The target is a Rieske domain-containing protein from Nitrososphaerota, possibly a single domain of the full protein.

Target sequence: MKTSLKENDVKEGKLVKVGIDKKSIVLTRVTGKLYAMDSVCSHKGGPLEQGKLEGYNLICPWHGGHFDIRNAKASPSTHWVTDLHSYPVSVDSADGKISVDTG

Starting design, a 78-residue minibinder: SRYVREQRNMFRRALEMLIETADNAEQARERIAQAEKFNREELEEEVGPKDPAASEELLDILAELVERYRKEADRLDQ

This is the structural model for those sequences.
């Protein structure tokens, strides 16, 4: 699913929320590479795009759940959250727009 | 109680993060309001029936923290 965002609209370490096919997804860039995962925390639905990214570690702002942005796996150290879904990201060479593969 | 103290610390850390990561004061205030609404509803609906005294104490704590952090968010306009 192609977004309206160009590759450079997602800055290093910046969390950007997009809606795709009724899914709420957070996009970011870490060390130059784009990542996408669910933006709704598995614990009580907290808004992950409002959280903090430390390296690959995405921290939910409501109850501090930790997720690895690369694969959306919940950290064992924050046992109250469960794994979310990550999605492949690509960039169209013709127009530079970001696409997220939601299946 | 230990439960109340732990919940107070969690509210405080959440509010600090919401301000720290916000782009401006308006966004910070909107995030604080959203978090307040959610936590108030959770306390009233899930904690209140099981432990009314803890729920009432935490509702007071939440209101106090939200007021404090709204003032902190307003400083982003300065």
């Amino acid at each position: 699913m192609k977004t309206s965002l160009k590759e450079n609209d997602v800055k290093e370490g910046k969390l950007v929320k997009v809606g795709i096919d009724k899914k709420s997804i957070v996009l970011t860039r870490v060390t130059g590479k784009l990542y996408a995962m669910d933006s709704v925390c598995s614990h009580k639905g907290g808004p992950l795009e409002q959280g903090k990214l430390e390296g690959y570690n995405l921290i939910c702002p409501w109850h501090g759940g930790h997720f690895d942005i690369r694969n959306a796996k919940a950290s064992p150290s924050t046992h109250w959250v469960t794994d979310l879904h990550s999605y492949p990201v690509s960039v169209d060479s013709a127009d530079g727009k970001i696409s997220v593969d939601t299946g | 109680s230990r439960y109340v103290r732990e919940q107070r610390n969690m509210f405080r850390r959440a509010l600090e993060m919401l301000i720290e990561t916000a782009d401006n004061a308006e966004q910070a205030r909107e995030r604080i309001a959203q978090a307040e609404k959610f936590n108030r509803e959770e306390l009233e609906e899930e904690v209140g029936p099981k432990d009314p005294a803890a729920s009432e104490e935490l509702l007071d704590i939440l209101a106090e923290l939200v007021e404090r952090y709204r003032k902190e968010a307003d400083r982003l306009d300065q």

All structures and binding outcomes here are computational estimates, and none has been measured.

The binder meets the target with its first two helices. On helix 1, M17 lies against target G51, K52, I59 and P61, while L18 touches target P61 and M10 touches target H63. Binder T21 hydrogen-bonds to the backbone of target Q50 and rests against target K52. Binder E20 forms a salt bridge with that lysine, and D23, in the following loop, pairs with target K14.

On helix 2, R31 lies against target Q50, and Q34 hydrogen-bonds to the same glutamine while touching target W62. Binder F38 sits against target K44, W62 and H63, and binder E42 and E46 form salt bridges with K44.

Each step edits the template, meaning the best design so far, and is compared with it.

## Step 1: E20M+R31L

Is E20M+R31L predicted to make the binder stick better to the target?

Result: No, predicted binding is worse. In the template, binder E20 on helix 1 pairs with target K52, and binder R31 on helix 2 lies against target Q50. The variant cannot be placed on the target with confidence, so its contacts are unknown. Greasy side chains may suit these polar partners poorly, but neither edit can be singled out. The starting design remains the template.

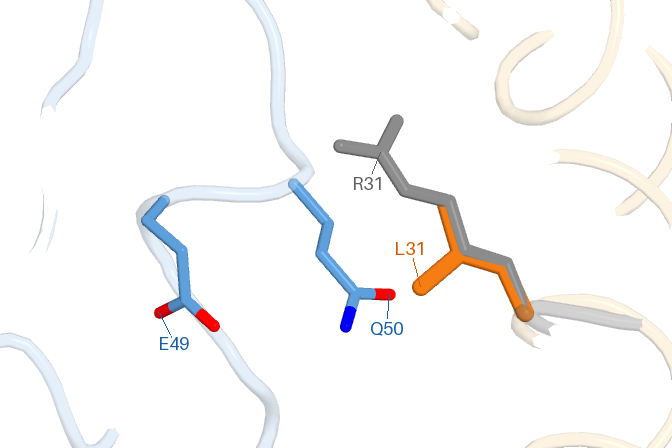
R31L near target E49 and Q50, with the variant laid onto the earlier pose; the old side chain is gray, the new one orange and target residues blue. Here and below, any dashes link polar atoms that lie close in one sampled model; some don't hold up in repeat predictions, and the text doesn't count them.

## Step 2: Q34K

Does the Q34K variant retain, exceed or fall short of the template's predicted binding?

Result: It falls short. Binder Q34 hydrogen-bonds to target Q50 and touches target W62, whereas the lysine variant has no reliable docked position. An amide can both donate and accept hydrogen bonds. Lysine only donates, and it brings a charge that may be costly beside the tryptophan ring. Q34 stays.

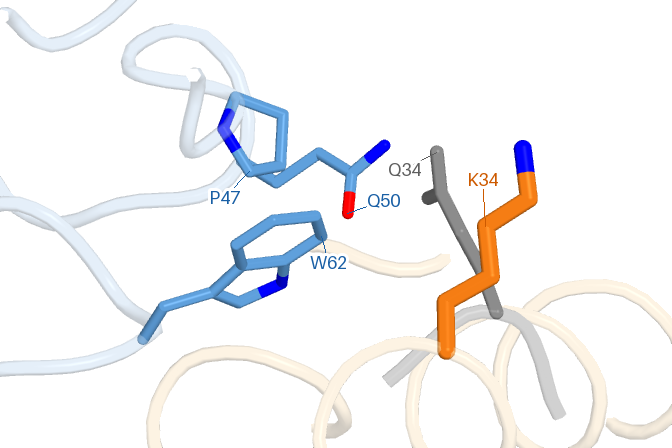
Q34K with target P47, Q50 and W62.

## Step 3: F38W

Does F38W hurt the binder's predicted binding?

Result: Yes, it does. Binder F38 on helix 2 fits against target K44, W62 and H63, but with tryptophan the modelled complex becomes uncertain. The fused rings may be too bulky for the space among those side chains. The edit is dropped.

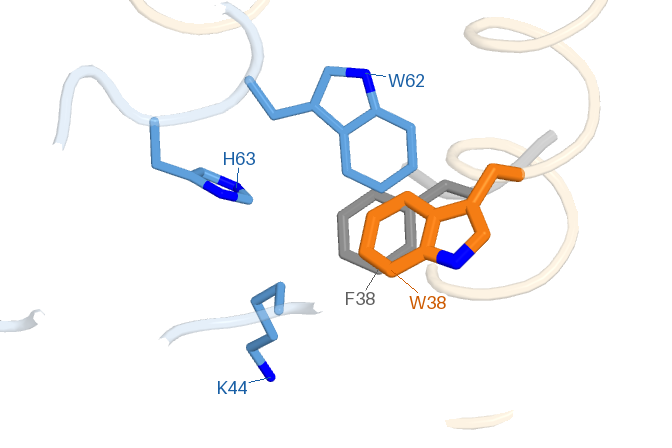
F38W with target K44, W62 and H63.

## Step 4: E20I

Is complex formation predicted to be favored or disfavored by E20I?

Result: Disfavored. Isoleucine cannot form the salt bridge that binder E20 makes with target K52, and no dependable binding arrangement emerges. Together with step 1, this suggests that a hydrophobic residue is a poor neighbor for that lysine. Isoleucine's branching near the backbone also makes it less suited to a helix. The template is unchanged.

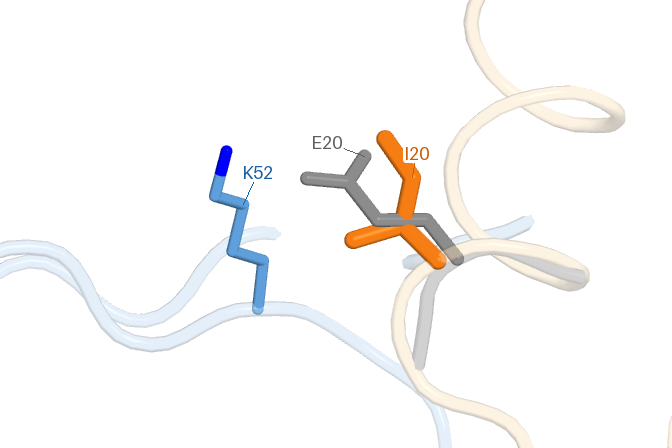
E20I beside target K52.

## Step 5: F38S

What is the expected effect of F38S on binding?

Result: It is expected to diminish binding. Serine is probably too short to cover target K44, W62 and H63 as the binder's phenylalanine does, though the variant's placement is too uncertain to show this. With both a larger and a much smaller residue faring worse, position 38 appears sensitive to size. The template keeps F38.

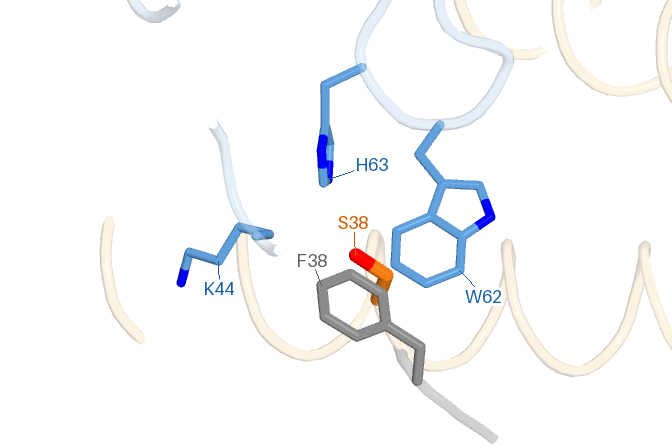
F38S with target K44, W62 and H63.

## Step 6: E42D+E46W

Should E42D+E46W give the binder a better predicted grip on the target?

Result: No, it weakens predicted binding. Both of these helix 2 glutamates pair with target K44 in the template, and the variant settles into no trustworthy position. Aspartate shortens one acid's reach, while tryptophan replaces the other with a large neutral ring. Poorer charge pairing is a plausible cause, but the edits' effects cannot be separated. Neither is kept.

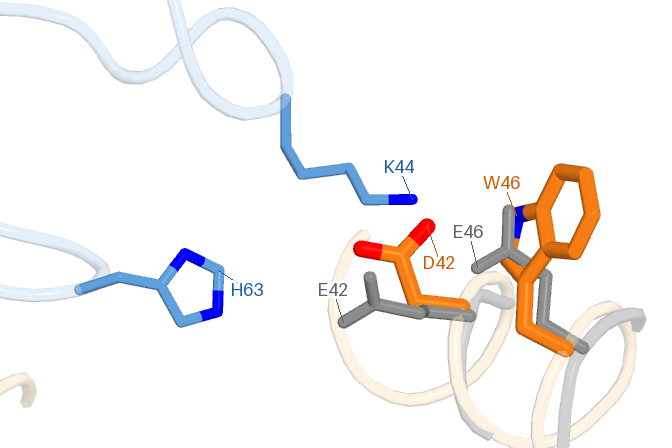
E42D+E46W near target K44 and H63, with the variant laid onto the earlier pose.

## Step 7: A14Q

With A14Q, is the template's predicted binding retained, exceeded or diminished?

Result: It is retained. Binder A14 on helix 1 only grazes target P61 and W62. Glutamine reaches farther, resting on W62 and hydrogen-bonding to its backbone. These contacts bring no clear gain, perhaps because confining a flexible polar side chain and stripping away its water offsets them. The template keeps A14.

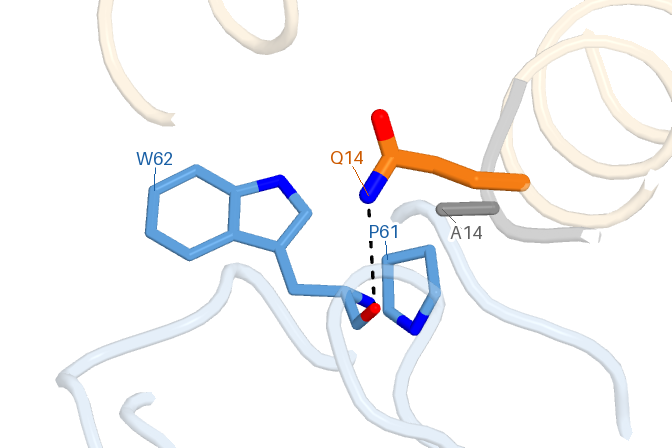
A14Q beside target P61 and W62.

## Step 8: F38H

Is F38H predicted to harm binding?

Result: No, it helps. Binder H38 touches the same target residues as phenylalanine: K44, W62 and H63. Elsewhere, binder E20 now lies against target K52 as well as pairing with its charge. Histidine keeps a flat ring, which serine lacks, without tryptophan's bulk, and its polarity may suit this partly polar patch. The contacts alone do not establish the reason. F38H enters the template.

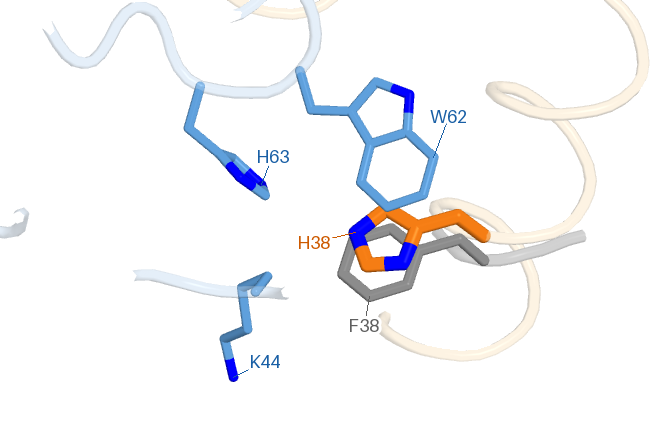
F38H with target K44, W62 and H63.

## Step 9: N39F

Do the predictions favor or disfavor the complex with N39F?

Result: They favor it, by a large margin. Binder N39 on helix 2 just brushes target H63, whereas phenylalanine packs against both W62 and H63. A broad nonpolar ring probably covers aromatic surface that the small amide leaves unused. N39F is carried forward alongside F38H.

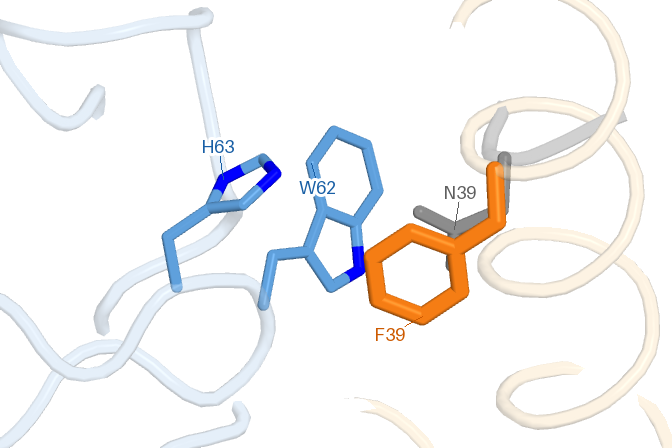
N39F against target W62 and H63.

## Step 10: A35D+F39W

How is A35D+F39W expected to affect binding?

Result: It is expected to diminish binding sharply. In the template, binder A35 lightly touches target W62, and binder F39, one helical turn along, lies against W62 and H63. The variant yields no credible docked structure. Aspartate may bury a charge beside W62, the larger ring may crowd the site, or both may happen. Neither edit is adopted.

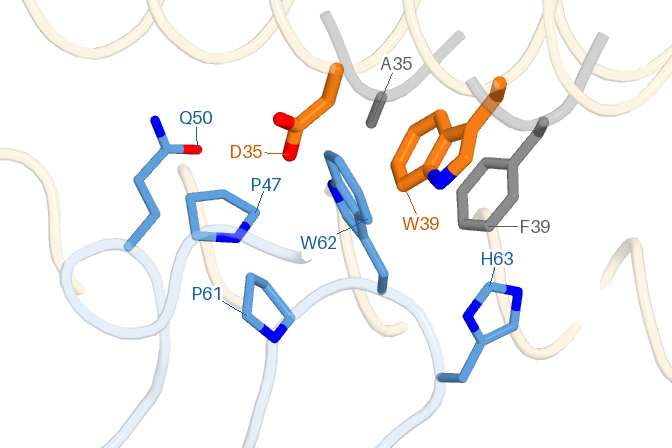
A35D+F39W among target P47, Q50, P61, W62 and H63.

## Step 11: E20D+D23S

Does E20D+D23S tighten predicted binding?

Result: No, it stays roughly where it was. Binder E20 touches and pairs with target K52, and binder D23 pairs with target K14, but neither replacement keeps a lasting contact with the target. These salt bridges therefore seem dispensable in this template. The losses in steps 1 and 4 may reflect hydrophobic character at position 20, or an earlier template with less margin to spare. E20 and D23 stay.

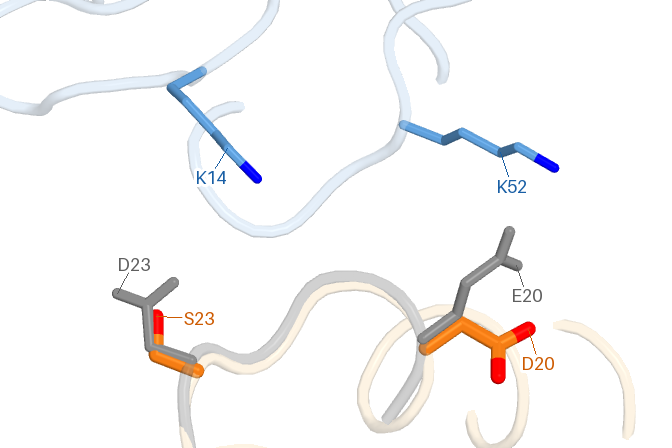
E20D+D23S near target K14 and K52.

## Step 12: F39V

Does the F39V variant match, surpass or trail the template in predicted binding?

Result: It trails far behind. Binder F39 lies against target W62 and H63, while valine makes no consistent contact with the target. Being hydrophobic is evidently not enough here. Since asparagine also does much worse than phenylalanine, the ring's reach and flat face are the likely advantages. F39 stays.

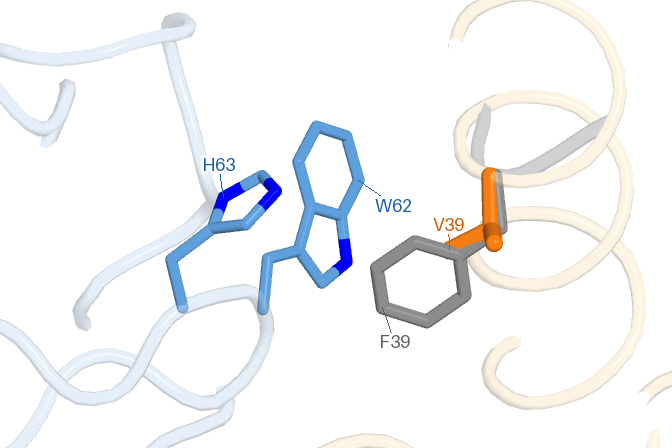
F39V near target W62 and H63.

## Step 13: H38F+E46D

Does H38F+E46D come at a cost to predicted binding?

Result: No, it is essentially unchanged. Binder F38 touches target K44, W62 and H63 just as H38 does. Binder D46 preserves the salt bridge to K44, and binder E42 regains its own. Histidine's advantage from step 8 may matter less once F39 is present, or E46D may offset its loss; this pair cannot distinguish the two. The template keeps H38 and E46.

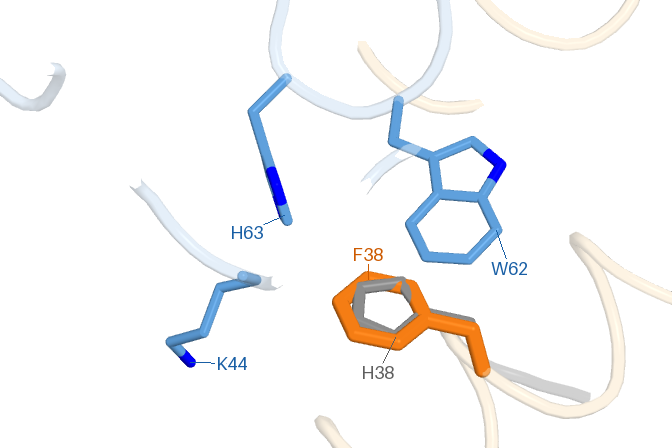
H38F with target K44, W62 and H63.

## Step 14: R31W

Does R31W shift the prediction toward or away from complex formation?

Result: Neither; it is about the same. Tryptophan at binder position 31 rests on target Q50, as arginine does. Binder T21 switches its hydrogen bond from the backbone of target Q50 to that of G51. Both arginine and tryptophan offer a flat group to lay against the glutamine, which may explain the even trade. The template keeps R31.

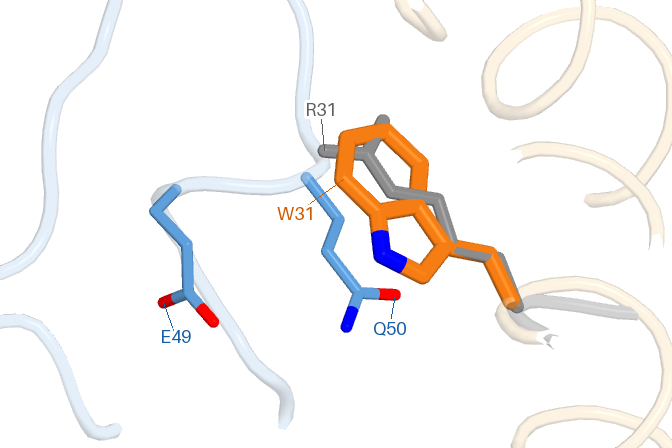
R31W beside target E49 and Q50.

## Step 15: A14G+R31W

What is A14G+R31W expected to do to binding?

Result: It is expected to enhance binding. Binder W31 again rests on target Q50, and binder T21 makes the same backbone switch. Binder G14 only skims target P61, giving up alanine's light touch on W62, and binder F39 loses contact with target H63.

Because R31W alone is neutral, the gain points to A14G, at least in the presence of W31. The contacts do not explain it, although removing the methyl group may let helix 1 settle more comfortably against the target loop. Both edits enter the template.

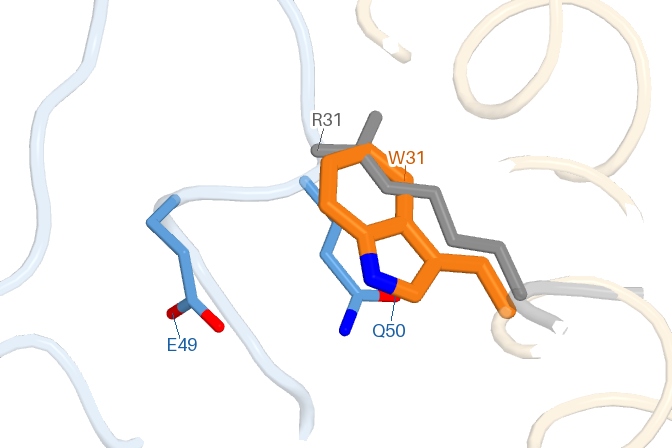
R31W beside target E49 and Q50.

## Step 16: G14N

Is the binder predicted to hold the target better with G14N?

Result: No, predicted binding is far worse. Where binder G14 scarcely meets target P61, asparagine presses on P61 and W62 and hydrogen-bonds to their backbones. Binder F39 regains contact with target H63, while binder E42 loses it.

The added contacts do not account for the drop. Nor does size alone, since the longer glutamine is tolerated in the earlier template of step 7. Asparagine may hold its amide awkwardly close to the loop, where glutamine has more freedom to adjust. G14 stays.

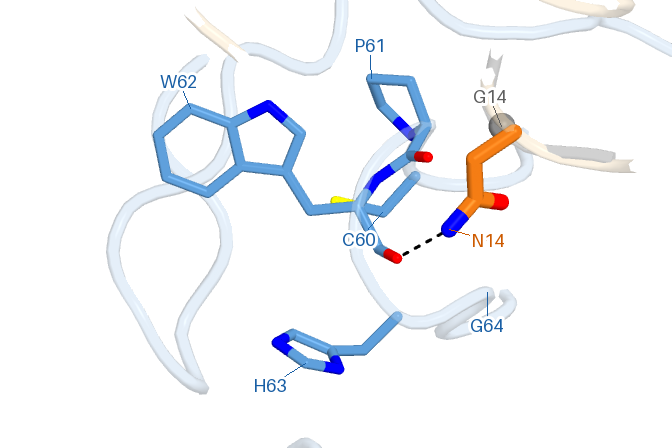
G14N with target C60, P61, W62, H63 and G64.

## The final design

The best design overall is the template from step 15, carrying A14G+R31W+F38H+N39F. Its predicted binding is far better than the starting design's, and its interface is modelled with confidence.

Final sequence: SRYVREQRNMFRRGLEMLIETADNAEQAREWIAQAEKHFREELEEEVGPKDPAASEELLDILAELVERYRKEADRLDQ

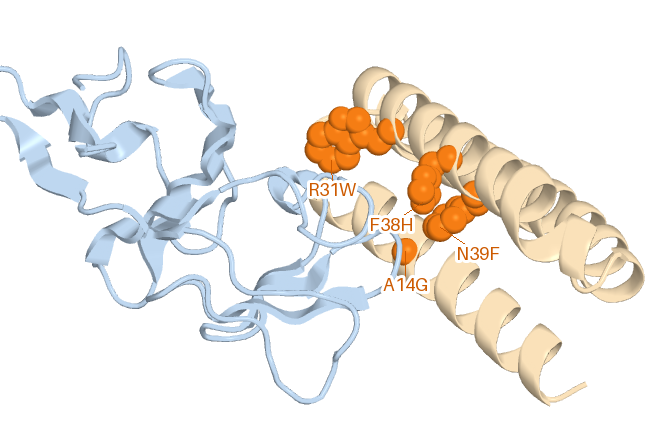
The whole final complex, with the target pale blue, the binder pale orange and side chains that differ from the start as orange spheres.

## What this target wants

The predictions favor a binder that covers the target loop at P61, W62 and H63 with rings of suitable size. Phenylalanine at binder position 39, against W62, gives the largest gain, and asparagine and valine do far worse. Position 38 favors a single ring, histidine or phenylalanine, over serine or tryptophan. At binder position 14, facing P61, glycine is preferred alongside W31; glutamine is tolerated in place of alanine, and asparagine is best avoided.

Near target Q50, the predictions favor glutamine over lysine at binder position 34 and accept either arginine or tryptophan at 31. Binder M10, M17, L18 and T21 supply helix 1's packing and backbone hydrogen bond in the final model, though they are never varied.

Around the target's lysines, acids at binder positions 42 and 46 pair with K44, and aspartate can serve at 46. The salt bridges to target K52 and K14 appear optional once H38 and F39 are present, but position 20 seems best kept polar. The combinations E20M+R31L, E42D+E46W and especially A35D+F39W are disfavored, with no single edit shown to be responsible.